Target, a DUF1876 domain-containing protein from Catenulisporales: MDLNVKRWRANVFLFEEDGETAATAVLETGANTIHGVGSAKRNPADFDVEGIGDELAAGRALIALGRRLLGITEEDIAQVEGHPVHVSE

Starting antibody Fv: VH: QVQLQQSGPRLVRPSQTLSLTCAISGDSNSLKYYAWSWIRQSPSRGLEWLGRTSHYGRWTNDYAVSVKSRITVNPDTSRNQFTLQLNSVTPEDTALYYCARTLSPSNLGSFAYWGQGTLVTVSS VL: QSALTQPASVSGSPGQSITISCTGTSSDIGGYDDVSWYQQHPDKAPKVLLYDVSKRPSGVSSRFSGSKSGNTASLTISGLQAEDQADYHCSSLDHRSKVVFGGGTKLTVL

Antibody residues are marked HC (heavy chain) or LC (light chain), and unmarked residues belong to the target. Numbering runs sequentially along each chain. All structures and binding changes here are computed predictions, not measurements.

The site has two parts. The heavy chain covers strands bearing Phe13, Phe15, Thr24, Val26, Glu28 and His35. The light chain also reaches His35, but mainly meets a helix where charged Arg68, Glu75 and Asp76 flank Gly71 and Ile72.

## Step 1: LC 97

Is LC Ser97Thr, in CDR-L3, bad news for binding?

Result: No, good news: predicted binding rises, and the replacement stays. Serine hydrogen-bonds to His35 and its backbone. Threonine gives up those bonds but packs against both His35 and Arg68, while HC Tyr56 also reaches His35. Better packing from the added methyl group may outweigh the loss.

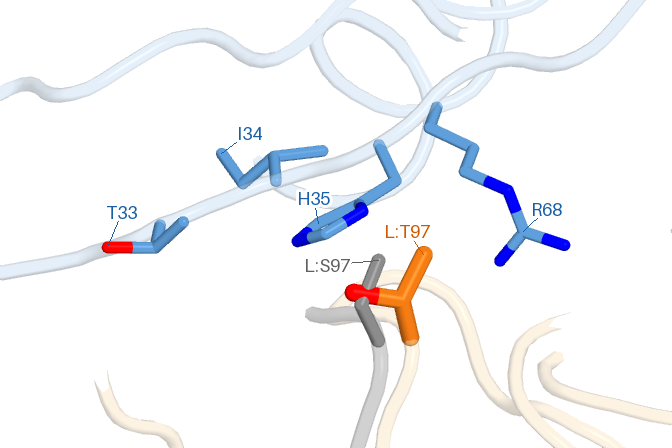
LC Ser97Thr beside Thr33, Ile34, His35 and Arg68, with the old side chain gray, the new one orange and target residues blue. Dashes in these pictures mark polar contacts in a single prediction; only those that persist from model to model count as bonds in the text.

## Step 2: HC 56, LC 34

If we make HC Tyr56His and LC Asp34Glu, do we lose affinity?

Result: Yes, predicted affinity falls, so neither is kept. In CDR-H2, histidine preserves tyrosine's packing on the strands but loses a backbone hydrogen bond to Asn11. In CDR-L1, either acid pairs with Arg68. The lost bond is a plausible cause, though neither replacement is tested alone.

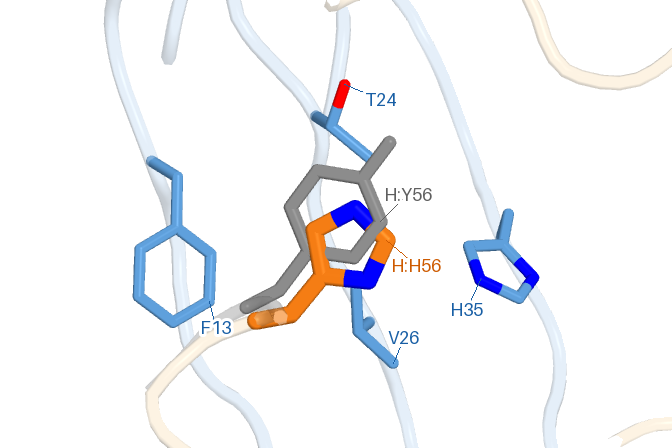
HC Tyr56His with Phe13, Thr24, Val26 and His35.

## Step 3: HC 106, LC 32 and 95

Should HC Ser106Met with LC Tyr32Arg and LC His95Ser be considered a gain-of-binding variant?

Result: No, it loses heavily in predicted binding and is dropped. Beforehand, HC Ser106 touches Phe15, LC Tyr32 lies against Arg68, and LC His95 covers Gly71, Ile72 and Glu75. The variant cannot be placed reliably, so repulsion between the new arginine and Arg68 is only a guess.

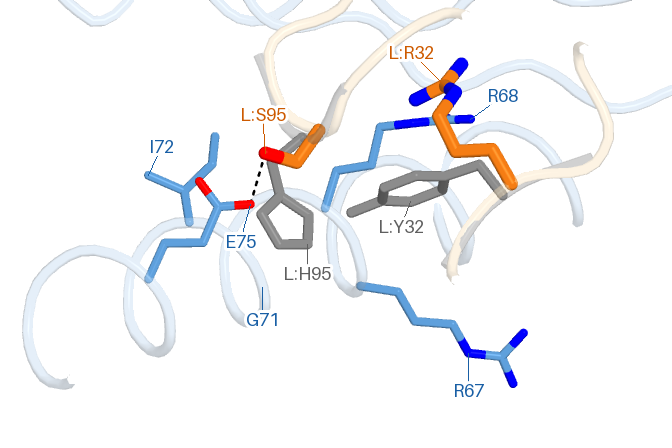
LC His95Ser and LC Tyr32Arg with Arg68, Gly71, Ile72 and Glu75.

## Step 4: HC 60 and 108, LC 95

Do HC Thr60Val, HC Leu108His and LC His95Asn spell trouble for binding?

Result: No, modelled binding improves, and all three carry forward. HC 60 shifts from Glu28 to Thr33, and HC His108, in CDR-H3, touches Thr24 as well as His35. LC Asn95 retains the hydrogen bond to Gly71's backbone and trades packing against Glu75 for a hydrogen bond. Any of these could contribute.

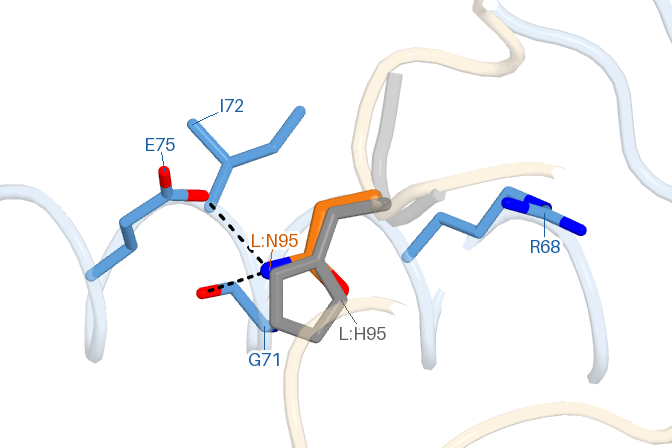
LC His95Asn with Gly71, Ile72 and Glu75.

## Step 5: HC 108, LC 95 and 96

Do HC His108Thr, LC Asn95Asp and LC Arg96His cost us affinity?

Result: Yes, expected affinity falls sharply, and the best design so far stands. No dependable pose emerges. LC Arg96 normally forms salt bridges with Glu75 and Asp76, so removing it while adding an acid next door probably suits this acidic patch poorly. HC His108's packing is also at risk.

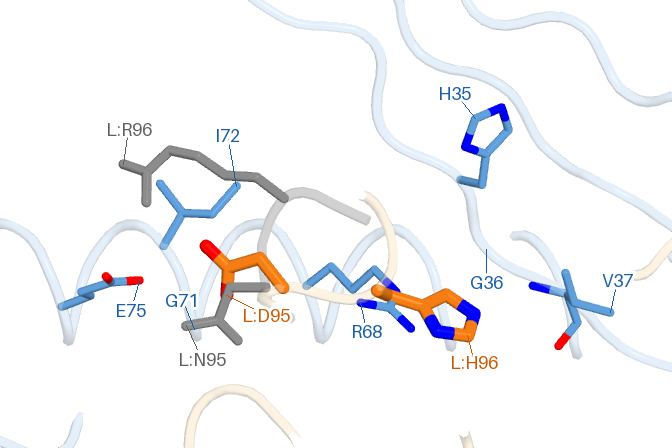
LC Asn95Asp and LC Arg96His laid onto the earlier design's pose, near Gly71, Ile72 and Glu75.

## Step 6: HC 31 and 57

Does HC Leu31Ile with HC Gly57Glu count as a gain in binding?

Result: No, predicted binding is about the same, and the pair is set aside. Neither residue at HC 31, in CDR-H1, steadily contacts the target. Glutamate reaches Phe13, which glycine does not, without a net benefit.

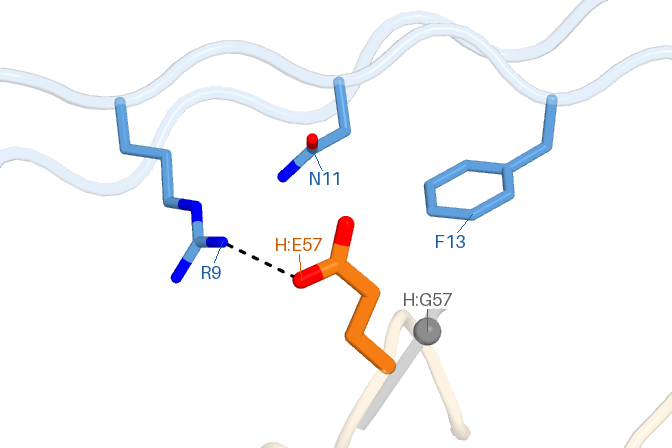
HC Gly57Glu with Arg9, Asn11 and Phe13.

## Step 7: HC 54 and 57

Is HC Ser54Leu with HC Gly57Glu bad news for binding?

Result: No, computed binding rises, giving a new best design so far. Leucine only grazes His35, but glutamate now forms a salt bridge with Arg9 and a hydrogen bond to Asn11, besides touching Phe13. HC Tyr33 and HC Tyr56 reach Phe15, the latter leaving His35, and HC Ser106 bonds to Glu17. Comparison with step 6 suggests that glutamate's value depends on its neighbours.

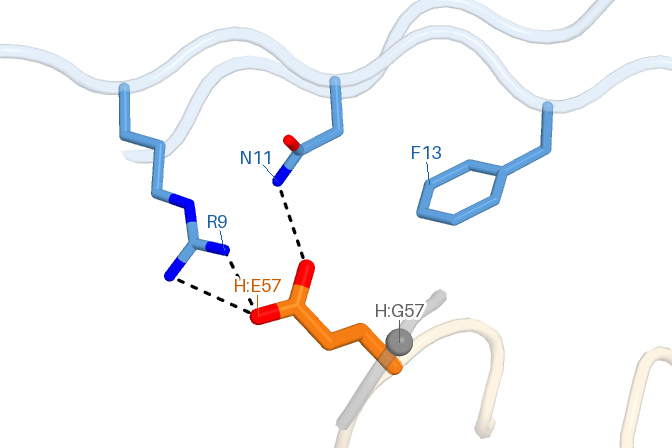
HC Gly57Glu beside Arg9, Asn11 and Phe13.

## Step 8: HC 56, LC 98

If we make HC Tyr56Ile and LC Lys98Arg, does affinity drop?

Result: Yes, predicted affinity falls, and both are discarded. Isoleucine still touches Phe13, Thr24 and Val26, but loses Phe15 and tyrosine's hydrogen bond to Thr24. HC Tyr33 also leaves Phe15, and HC Ser106 releases Glu17. The arginine merely brushes Asn32, although that does not clear it of blame.

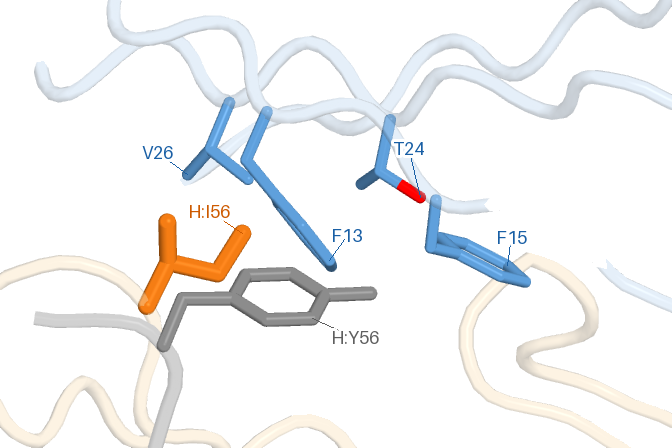
HC Tyr56Ile with Phe13, Phe15, Thr24 and Val26.

## Step 9: HC 108, LC 95

Is HC His108Leu with LC Asn95His a gain-of-binding variant?

Result: No, modelled binding is far weaker, so the pair is dropped. Restoring these starting residues costs HC 108 its Thr24 contact and its hydrogen bond to His35, while LC 95 no longer bonds to Glu75. At least one of these step 4 positions appears to matter greatly.

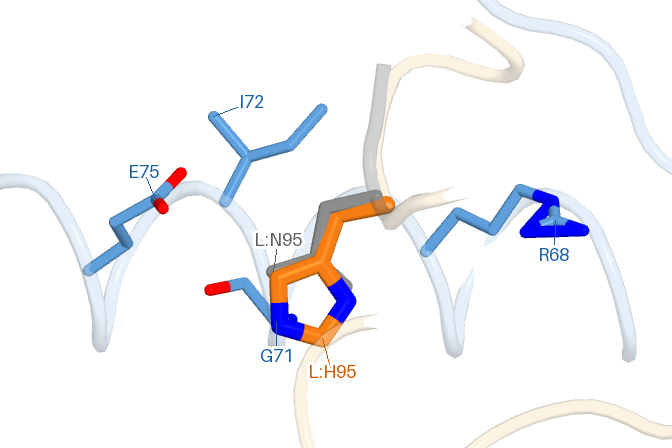
LC Asn95His with Gly71, Ile72 and Glu75.

## Step 10: LC 95

Is LC Asn95Tyr alone bad news for binding?

Result: Yes, predicted binding suffers badly, and asparagine stays. Tyrosine rests against Ile72 and Glu75 without asparagine's hydrogen bonds to Gly71 and Glu75, and LC Arg96 loses its salt bridge to Glu75. The large ring seems to disrupt a close polar fit.

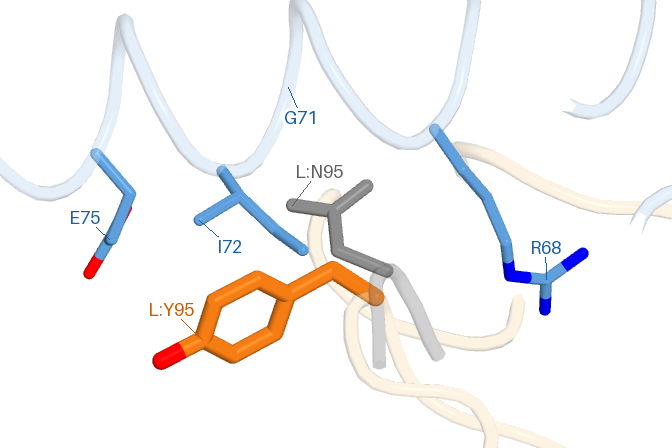
LC Asn95Tyr with Gly71, Ile72 and Glu75.

## Step 11: HC 107

If we make HC Asn107Gly, do we lose affinity?

Result: Yes, computed affinity falls, and glycine is not kept. Neither residue steadily touches the target. Elsewhere, HC His108 leaves Thr24 and LC Asn95 leaves Ile72, though the light chain gains contacts with Glu20 and Glu75. Glycine may act indirectly by loosening CDR-H3.

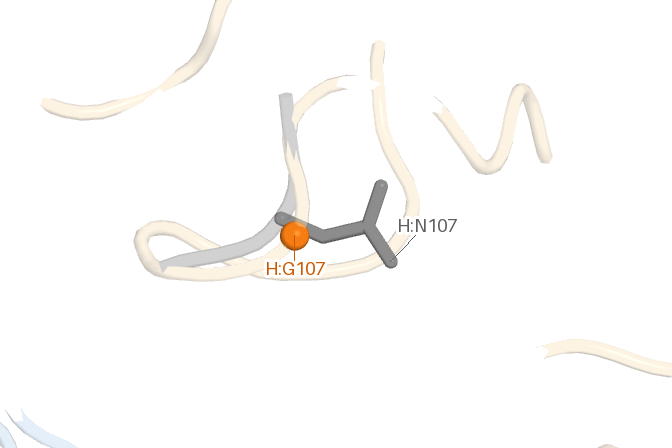
HC Asn107Gly, with no target residue close enough to draw.

## Step 12: HC 56 and 59

Should HC Tyr56Ile with HC Trp59Pro be considered a gain-of-binding variant?

Result: Yes, it gains predicted binding and becomes the best design so far. Isoleucine holds Phe13 and Phe15, giving up Thr24 and Val26. HC Arg52 gains His35, HC Val60 gains Glu28 and LC Thr97 gains Ile34, while hydrogen bonds to Asn11 and Glu17 disappear. Like tryptophan, proline makes no steady contact. It may reshape CDR-H2 so that isoleucine fits better than in step 8.

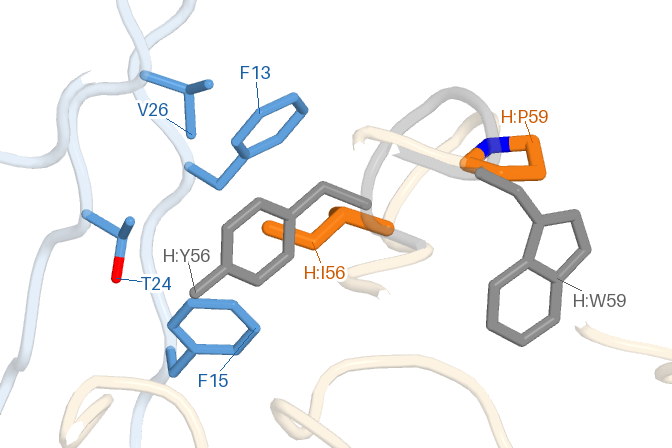
HC Tyr56Ile and HC Trp59Pro with Phe13, Phe15, Thr24 and Val26.

## Step 13: HC 58 and 60

Do HC Arg58Met and HC Val60Leu spell trouble for binding?

Result: Yes, modelled binding suffers, and neither stays. Methionine forfeits arginine's salt bridge with Glu28 and finds no lasting substitute. Leucine keeps Glu28 but exchanges Thr33 for Val26. The missing charge pair is the likelier cause, though it is not isolated.

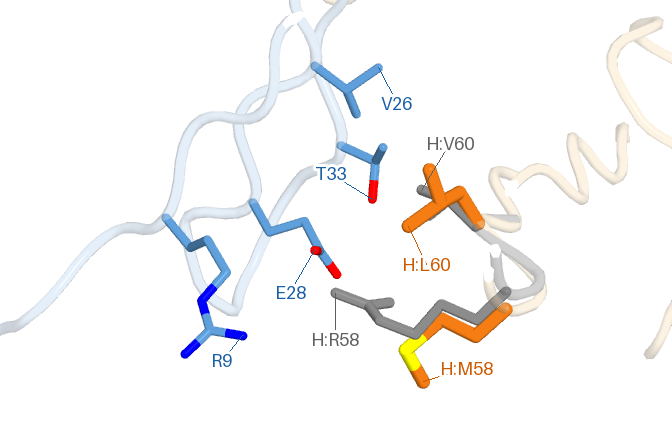
HC Val60Leu and HC Arg58Met with Val26, Glu28 and Thr33.

## Step 14: LC 94

Does LC Asp94Tyr cost us affinity?

Result: Yes, predicted affinity plunges, so aspartate remains. It bonds to Arg68 through its backbone, which tyrosine could in principle also do, so that contact does not explain the loss. Bulk or lost charge may matter, but there is no trustworthy pose to check.

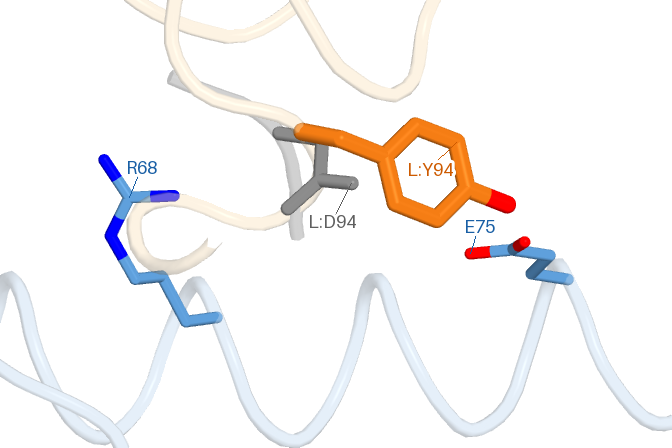
LC Asp94Tyr laid onto the earlier design's pose, near Arg68 and Glu75.

## Step 15: HC 60 and 108, LC 93

Do HC Val60Asn, HC His108Ser and LC Leu93Tyr add up to a gain in binding?

Result: No, expected binding drops steeply, and none is kept. The variant's placement is uncertain. It may sacrifice valine's packing against Glu28 and Thr33 or histidine's hold on Thr24 and His35, or tyrosine may crowd the spot where leucine skims Arg68.

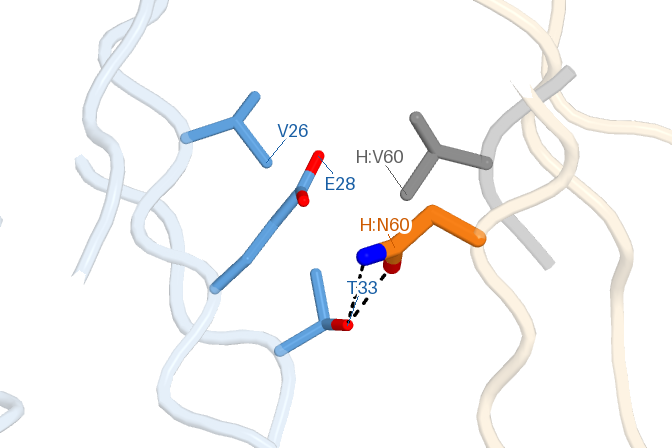
HC Val60Asn with Val26, Glu28 and Thr33.

## What this target wants

The overall best design, from step 12: VH: QVQLQQSGPRLVRPSQTLSLTCAISGDSNSLKYYAWSWIRQSPSRGLEWLGRTLHIERPVNDYAVSVKSRITVNPDTSRNQFTLQLNSVTPEDTALYYCARTLSPSNHGSFAYWGQGTLVTVSS VL: QSALTQPASVSGSPGQSITISCTGTSSDIGGYDDVSWYQQHPDKAPKVLLYDVSKRPSGVSSRFSGSKSGNTASLTISGLQAEDQADYHCSSLDNRTKVVFGGGTKLTVL

It carries HC Ser54Leu, Tyr56Ile, Gly57Glu, Trp59Pro, Thr60Val and Leu108His, plus LC His95Asn and Ser97Thr. Its interface is confidently modelled, and its predicted binding is far better than the start's.

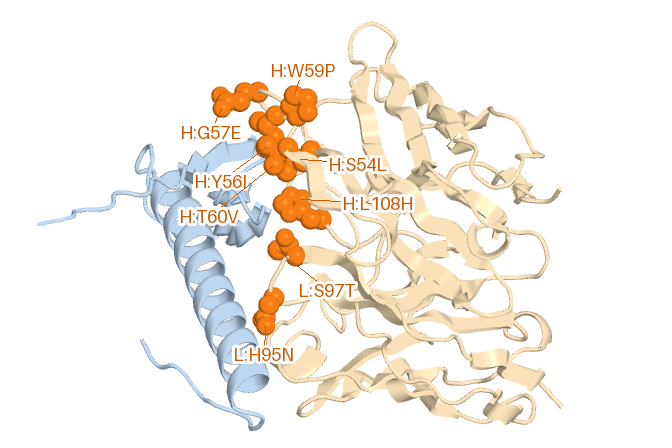
The final complex, with the target pale blue, the binder pale orange and replaced side chains as orange spheres.

Along the helix, the predictions favor matched charges and compact side chains. The clearest case is LC Asn95, bonding to Gly71 and Glu75. LC Arg96 pairs with Glu75 and Asp76, while LC Tyr32, LC Asp34 and LC Asp94 engage Arg68. LC Thr97 packs between Arg68 and His35.

On the strands, they favor nonpolar packing against Phe13 and Phe15, with HC Ile56 preferred when accompanied by HC Pro59, and HC Glu57 when accompanied by HC Leu54. They also favor a positive HC 58 facing Glu28, valine at HC 60, and histidine at HC 108 against Thr24 and His35. These preferences all rest on combined replacements.

The predictions argue against tyrosine at LC 94 or 95, glycine at HC 107 and, less certainly, removing salt-bridging arginines or placing like charges opposite the helix.